Designing a nanobody against the immunity protein Imm6

How does a protein grip a surface where acidic side chains lie right beside aromatic and aliphatic ones? Covering the greasy parts pays, but every polar group buried along the way loses its water and needs a new partner. That was the problem posed by a largely helical site on the immunity protein Imm6, from Bacillota. All the structures and binding effects here were predicted by computation, and none was measured at the bench.

The target sequence, possibly a single domain of the protein, was: MDFINDLSEEAKVALGLAIAEKMYVFIDKEDDGYHVGEKALEDCWKWLSGKELSADDLCNYIDSEDYMDVAEFANKQKDEQKQYGWYSVLDAVSYTAYQAYRRENKKFVPQVLEVIDDETLIVMWENAIESKMIEMDELNTLREYLIDHYPKKDHDNNHLFFINKKDIAII

The starting binder, a nanobody, was: QVQLAESGGGLVQPGGSLRLSCSASGGTFSRLRMGWYRQAPGKQRELVASIISTAFEFTNYADSVKGRFTISRDNVEKRVYLEMNNLKPEDTAVYYCNARDLGDEYWGQGTQVTVSS

Numbering ran sequentially along each chain, with no antibody scheme. At the outset, the binder's CDR2 loop covered target Tyr87 and set Phe56 against a hydrophobic patch. CDR1 reached target Gln83, Tyr84 and Glu130, while CDR3 formed salt bridges with target Glu80 and Lys132.

With F56Y and D101F swapped in, the nanobody ended up a stronger predicted binder. In CDR2, Tyr56 kept the old ring's packing against target Leu90, Ser94, Val112, Val115 and Ile116, and added hydrogen bonds to Ser94 and the Val112 backbone. In CDR3, Phe101 gave up the salt bridge to target Lys132 and only grazed Glu130. A hydroxyl satisfying polar groups within a greasy patch was a plausible source of the gain, though the mutations were not separated. This variant became the current lead.

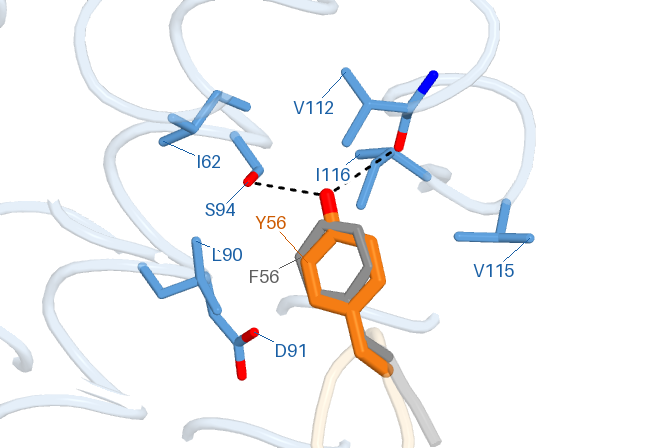
F56Y among target Leu90, Ser94, Val112, Val115 and Ile116, with the old side chain gray, the new one orange and target residues blue. Only one of the repeated predictions is pictured each time, with dashes for its possible hydrogen bonds; the description keeps to bonds found in a majority of the models.

L32I with L102M left the modelled hold looser than that of the current lead. In the lead, binder Leu32 in CDR1 and Leu102 in CDR3 had both come to rest on target Glu126. Ile32 found no lasting contact, and Met102 kept only target Ile129. The lost packing may have outweighed a new hydrogen bond from binder Thr54 to target Asp91.

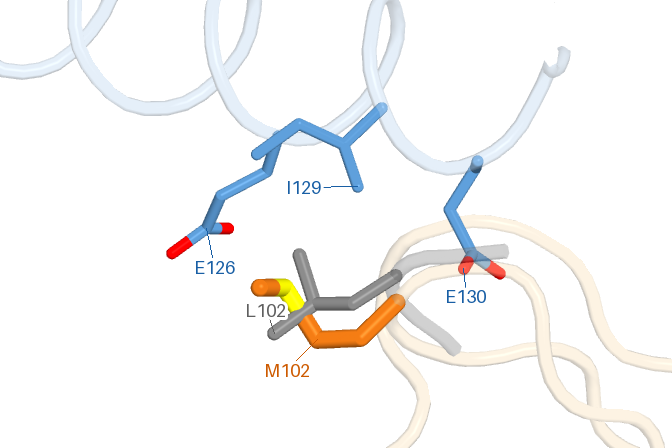
L102M beside target Glu126, Ile129 and Glu130.

Predicted affinity after S53N and Y56N was greatly reduced. Binder Ser53 had bonded through its backbone to target Asn127, and Tyr56 had covered the hydrophobic patch. The variant could not be placed reliably, so its contacts were unknown, but a small polar amide seemed a poor substitute for a ring among leucine and valines.

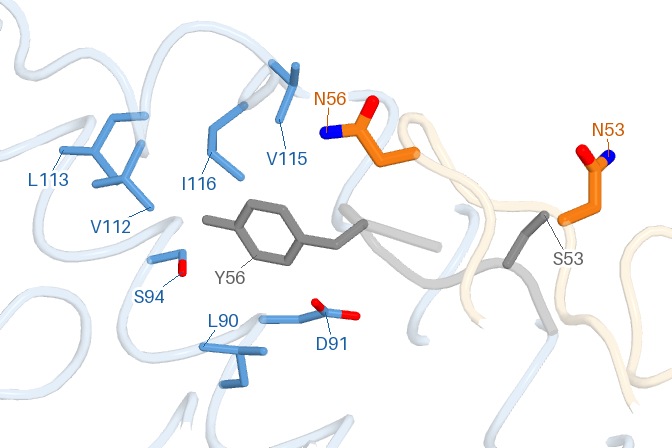
Y56N and S53N laid onto the earlier pose, with target Leu90, Ser94 and Val112.

The affinity of the variant with A55I and Y56N was estimated to be far below the current lead's. Binder Ala55 had touched target Thr120 while its backbone bonded to Asp91. Again no trustworthy binding arrangement emerged. Isoleucine may have crowded that spot, although the repeated Y56N made the missing ring the common suspect.

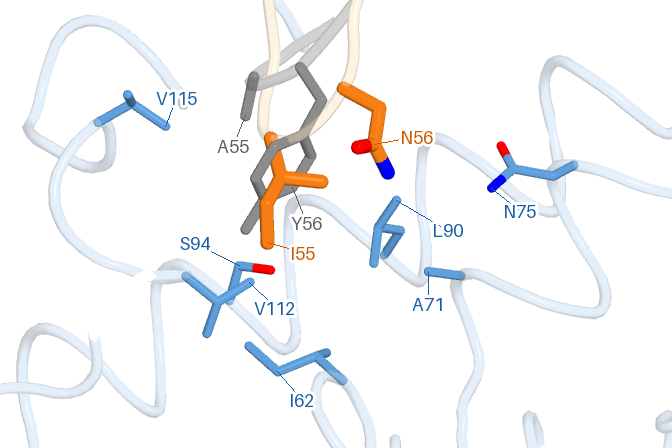
Y56N and A55I with target Ile62, Leu90, Ser94 and Val112.

F58W with R100N was predicted to leave the nanobody much less able to bind. In CDR2, Phe58 had nestled against target Ala74, Asn75, Tyr87 and Leu90, and in CDR3, Arg100 had paired with target Glu80. With no dependable model of the complex, the contacts could not show whether the larger ring or the shorter, neutral side chain was responsible.

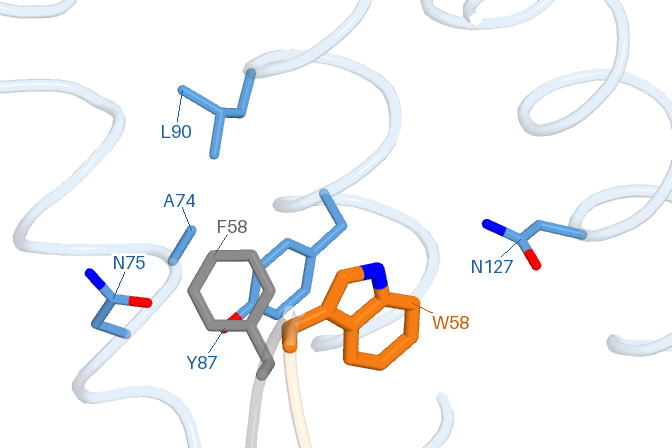
F58W beside target Ala74, Asn75, Tyr87 and Leu90.

Swapping in T54N and F58V gave a much weaker predicted binder. Binder Asn54 kept threonine's contact with target Tyr87 and added packing and a hydrogen bond to Asp91. Val58, however, reached only target Tyr87, letting go of Ala74, Asn75 and Leu90. The new polar contact apparently could not repay the loss of a broad aromatic surface and of contacts elsewhere.

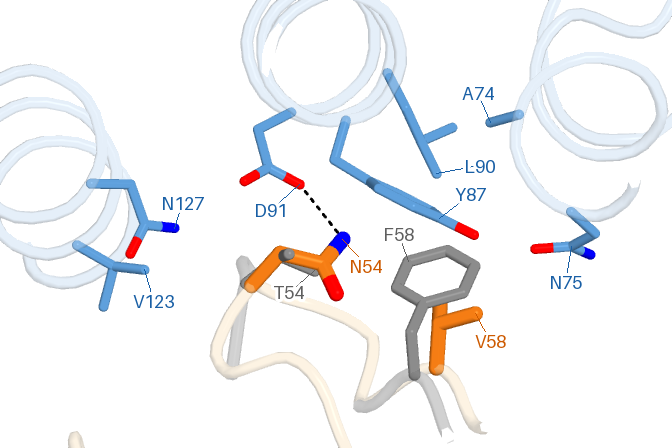
T54N and F58V with target Asn75, Tyr87, Leu90 and Asp91.

R33Y with Y56R left the computed hold far looser. In CDR1, Arg33 had made a salt bridge to target Glu80 and hydrogen bonds to Gln83 and Tyr84, whereas tyrosine there engaged nothing consistently. Binder Arg56 bonded to the backbone of target Ile62 but retained only Leu90 and Val112 from the patch. In effect, a positive charge had left an acidic partner for greasy surroundings, probably a poor trade.

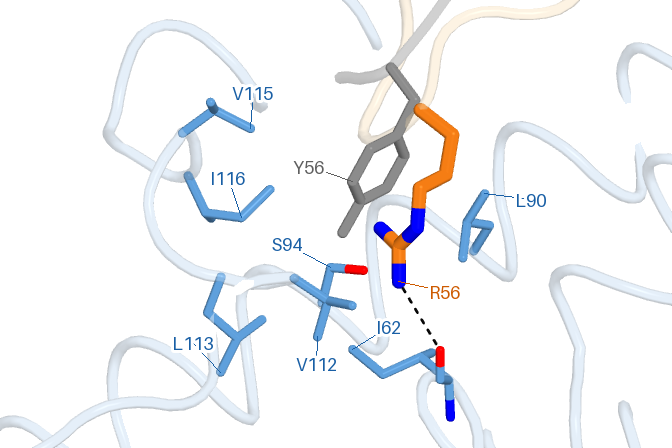
Y56R among target Ile62, Leu90, Ser94 and Val112.

Expected affinity after R33N and Y56F was reduced. Binder Asn33 still bonded to target Tyr84 but lost Glu80 and Gln83. Phe56 preserved the ring's packing while giving up the hydrogen bonds to target Ser94 and Val112. This drop was milder than those that came with removing the ring, suggesting that aromatic packing supplied much of this position's value.

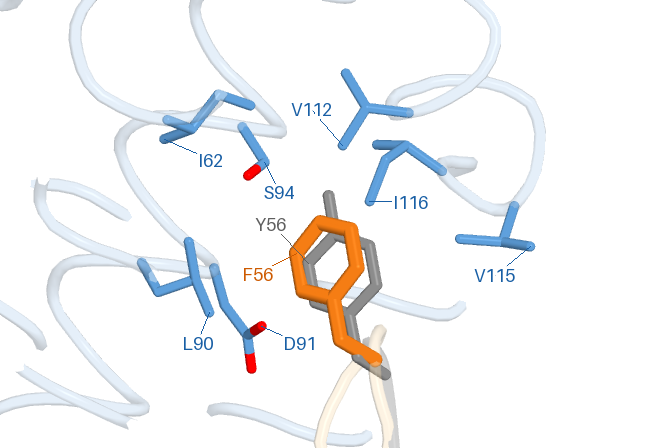
Y56F with target Leu90, Ser94, Val112, Val115 and Ile116.

For L32P with R100P, affinity was estimated to be much lower than the current lead's. Binder Pro32 lost leucine's contact with target Glu126 and merely brushed Glu130, while Pro100 stayed against Glu130 without the salt bridge to Glu80. Proline also restricts the backbone and removes its amide hydrogen, so both loops may have been distorted.

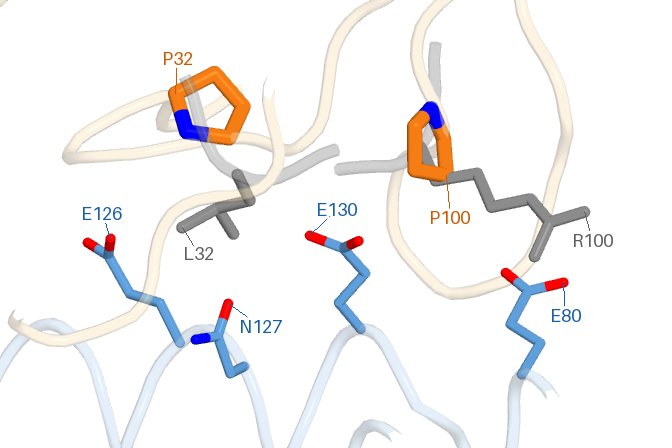
R100P and L32P with target Glu80, Glu126 and Glu130.

L32Y with Y56L was expected to leave the binder far less able to engage the target. No credible bound structure was obtained to explain this. Leucine at binder position 56 was still hydrophobic but lacked the flat ring and hydroxyl, and tyrosine at 32 put more bulk where leucine had met target Glu126. Either could have mattered.

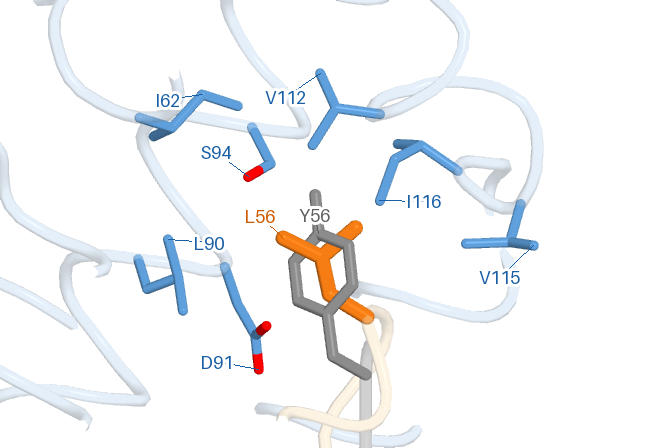
Y56L among target Leu90, Ser94, Val112 and Ile116.

With R100K and E105D, the nanobody ended up a much weaker binder in the prediction. Lys100 kept the positive charge of binder Arg100 but paired with target Glu130 instead of Glu80. Binder position 105, also in CDR3, had no persistent contact before or after. So even a conservative mutation could change partners, though that hardly explained so large a drop.

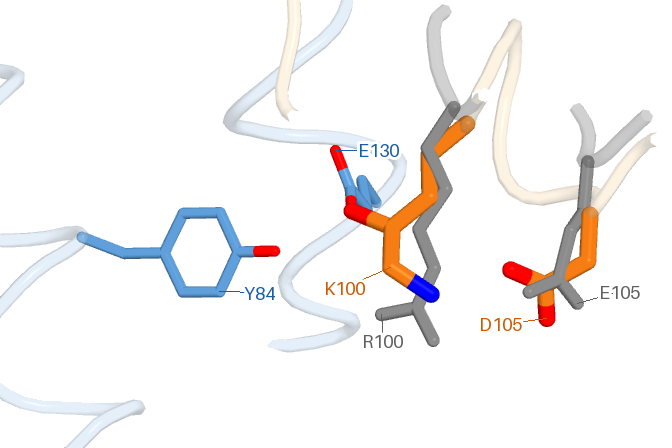
R100K and E105D with target Tyr84 and Glu130, the old binder laid onto the new pose.

R33N with Y56V left the modelled grip far looser. The binder shifted, and its Asn33 bonded to target Asn127 and Glu130, away from arginine's partners around Glu80. Val56 scarcely reached target Leu90 and Val112. The same R33N had cost less alongside Phe56, which argued that valine was too small for the patch.

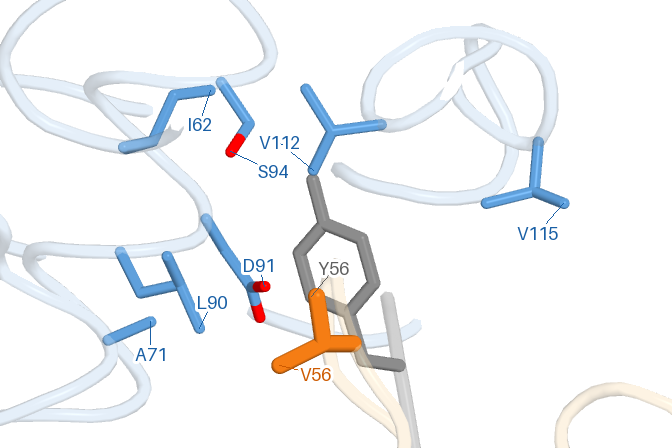
Y56V beside target Leu90, Ser94, Val112 and Val115.

Predicted affinity after R100S and L102V was improved. With these smaller CDR3 side chains, the binder settled into a different position. Its Ser100 made a hydrogen bond to target Glu80 in place of the salt bridge, and Val102 lay against target Glu80, Gln81 and Tyr84, whereas leucine had rested on Glu126 and Ile129. CDR1 gained too, with Ser30 and the Arg31 backbone bonding to target Glu130, and Arg31 touching target Val123.

Some contacts were lost, including the backbone bond from binder Gly103 to target Lys132, but binder Lys66 also escaped the like charge of target Lys78. The benefit probably came from this overall reseating and could not be assigned to either mutation. The variant became the current lead, carrying Tyr56 and Phe101 forward.

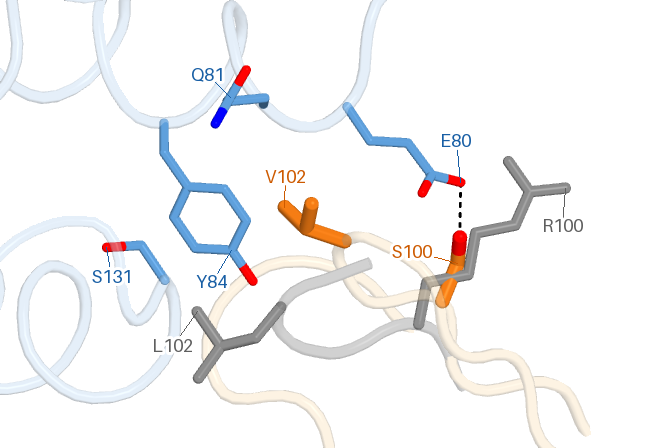
L102V and R100S with target Glu80, Gln81 and Tyr84, the old binder laid onto the new pose.

The variant with R33M and F101Y had an estimated affinity far below that of the new lead. Binder Arg33 had lain against target Glu80 and bonded to Gln83, and Phe101 had rested on target Glu130. Methionine offered neither arginine's charge nor its hydrogen bond donors, but without a reliable placement that explanation remained a guess.

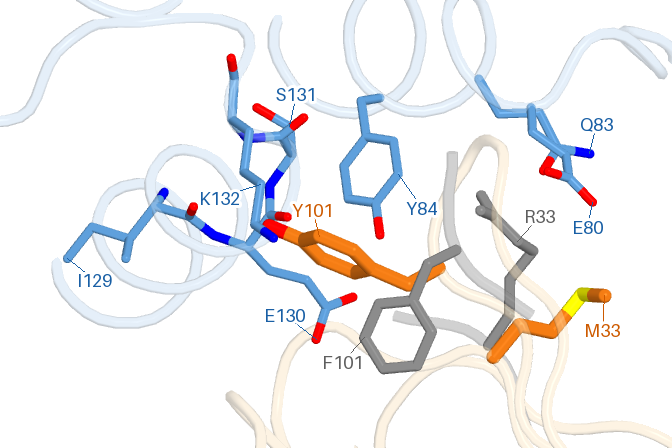
F101Y and R33M laid onto the earlier pose, with target Glu80, Gln83 and Glu130.

R31I with R33H was predicted to leave the nanobody much less able to bind. Binder Ile31 still touched target Glu126 but lost the salt bridge to it, along with the contacts to Val123 and Glu130. His33 turned from target Glu80 and Gln83 to Asn127 and Glu130, and binder Ser30 and Leu32 lost their bonds to that glutamate. Taking both arginines off an acidic surface seemed to unravel the CDR1 network.

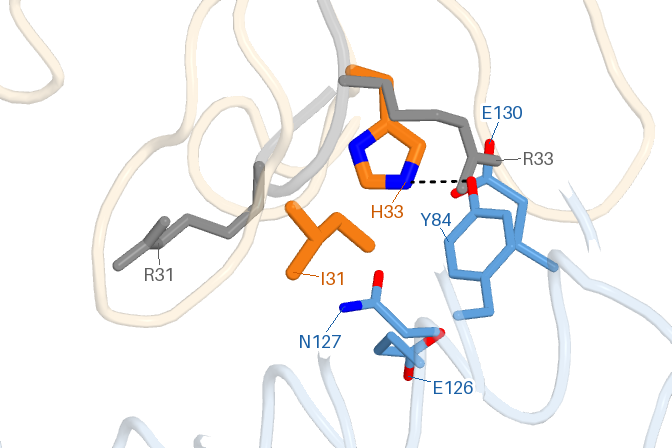
R33H and R31I with target Glu126, Asn127 and Glu130, the old binder laid onto the new pose.

Swapping in L32Y and T54G produced a far weaker predicted binder. In the current lead, Leu32 sat against target Tyr84, while Thr54 touched target Tyr87 and bonded to Asp91. The variant's position was too uncertain to read. Glycine removed a side chain and may have loosened CDR2, while tyrosine may have been too bulky for CDR1.

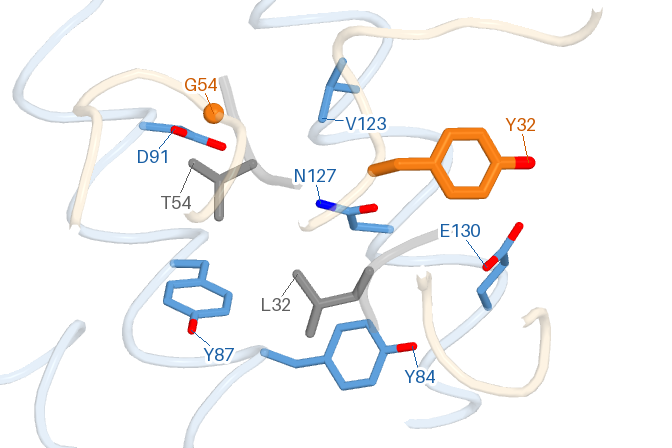
T54G and L32Y with target Tyr84, Tyr87, Asp91 and Glu130.

S30P with L32E left the computed hold much looser. Binder Pro30 lost serine's hydrogen bond to target Glu130. Glu32 kept leucine's contacts with target Tyr84 and Glu130 and even added Asn127, but it brought a negative charge to an already acidic region. Repulsion and the missing bond could both have contributed.

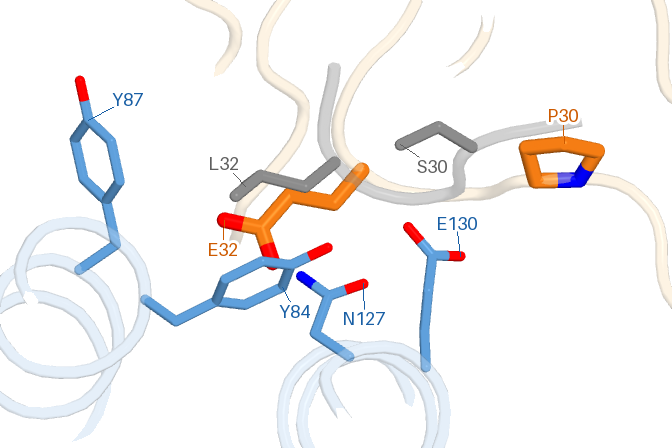
L32E and S30P with target Tyr84, Asn127 and Glu130.

Modelled affinity after I52V and V102L was sharply reduced. In CDR2, Val52 still met target Tyr87, as isoleucine had, though with less surface to offer. Binder Leu102 went back to target Ile129, abandoning valine's place against Glu80, Gln81 and Tyr84. That fitted a preference for a compact residue at 102, although the trimming at 52 may have shared the cost.

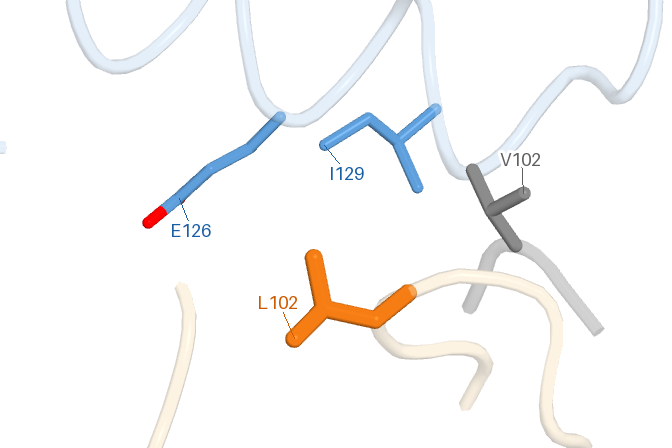
V102L with target Glu126 and Ile129, the old binder laid onto the new pose.

The best design overall therefore carried F56Y, R100S, D101F and L102V. It was predicted to bind far better than the starting nanobody, through a confidently modelled interface.

Its sequence was: QVQLAESGGGLVQPGGSLRLSCSASGGTFSRLRMGWYRQAPGKQRELVASIISTAYEFTNYADSVKGRFTISRDNVEKRVYLEMNNLKPEDTAVYYCNASFVGDEYWGQGTQVTVSS

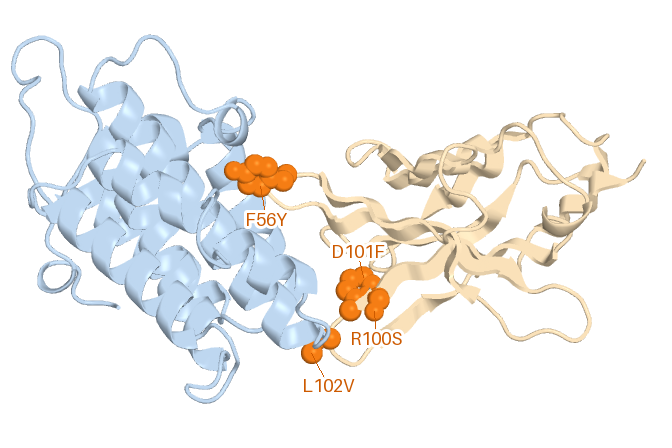
The whole final complex, with the target pale blue, the binder pale orange and the side chains that differ from the start as orange spheres.

So what did this target want? Every mutation came paired with another, so the lessons for single positions were inferences. In CDR2, the predictions favored an aromatic ring at 56, preferably tyrosine, to cover the patch around target Leu90 and bond to Ser94 and the Val112 backbone. They also favored keeping binder Ile52, Thr54 and Phe58 around target Tyr87. In CDR1, they favored Ser30 as a partner for target Glu130, arginines at 31 and 33 facing the target's acids, and leucine at 32 against target Tyr84. In CDR3, they favored a small polar residue at 100 together with a compact hydrophobic one at 102, near target Glu80. The things to avoid, by these predictions, were losing the rings at 56 or 58, stripping CDR1 of its arginines, adding acid beside the target's glutamates, and putting proline or glycine at the contact positions where they were tried.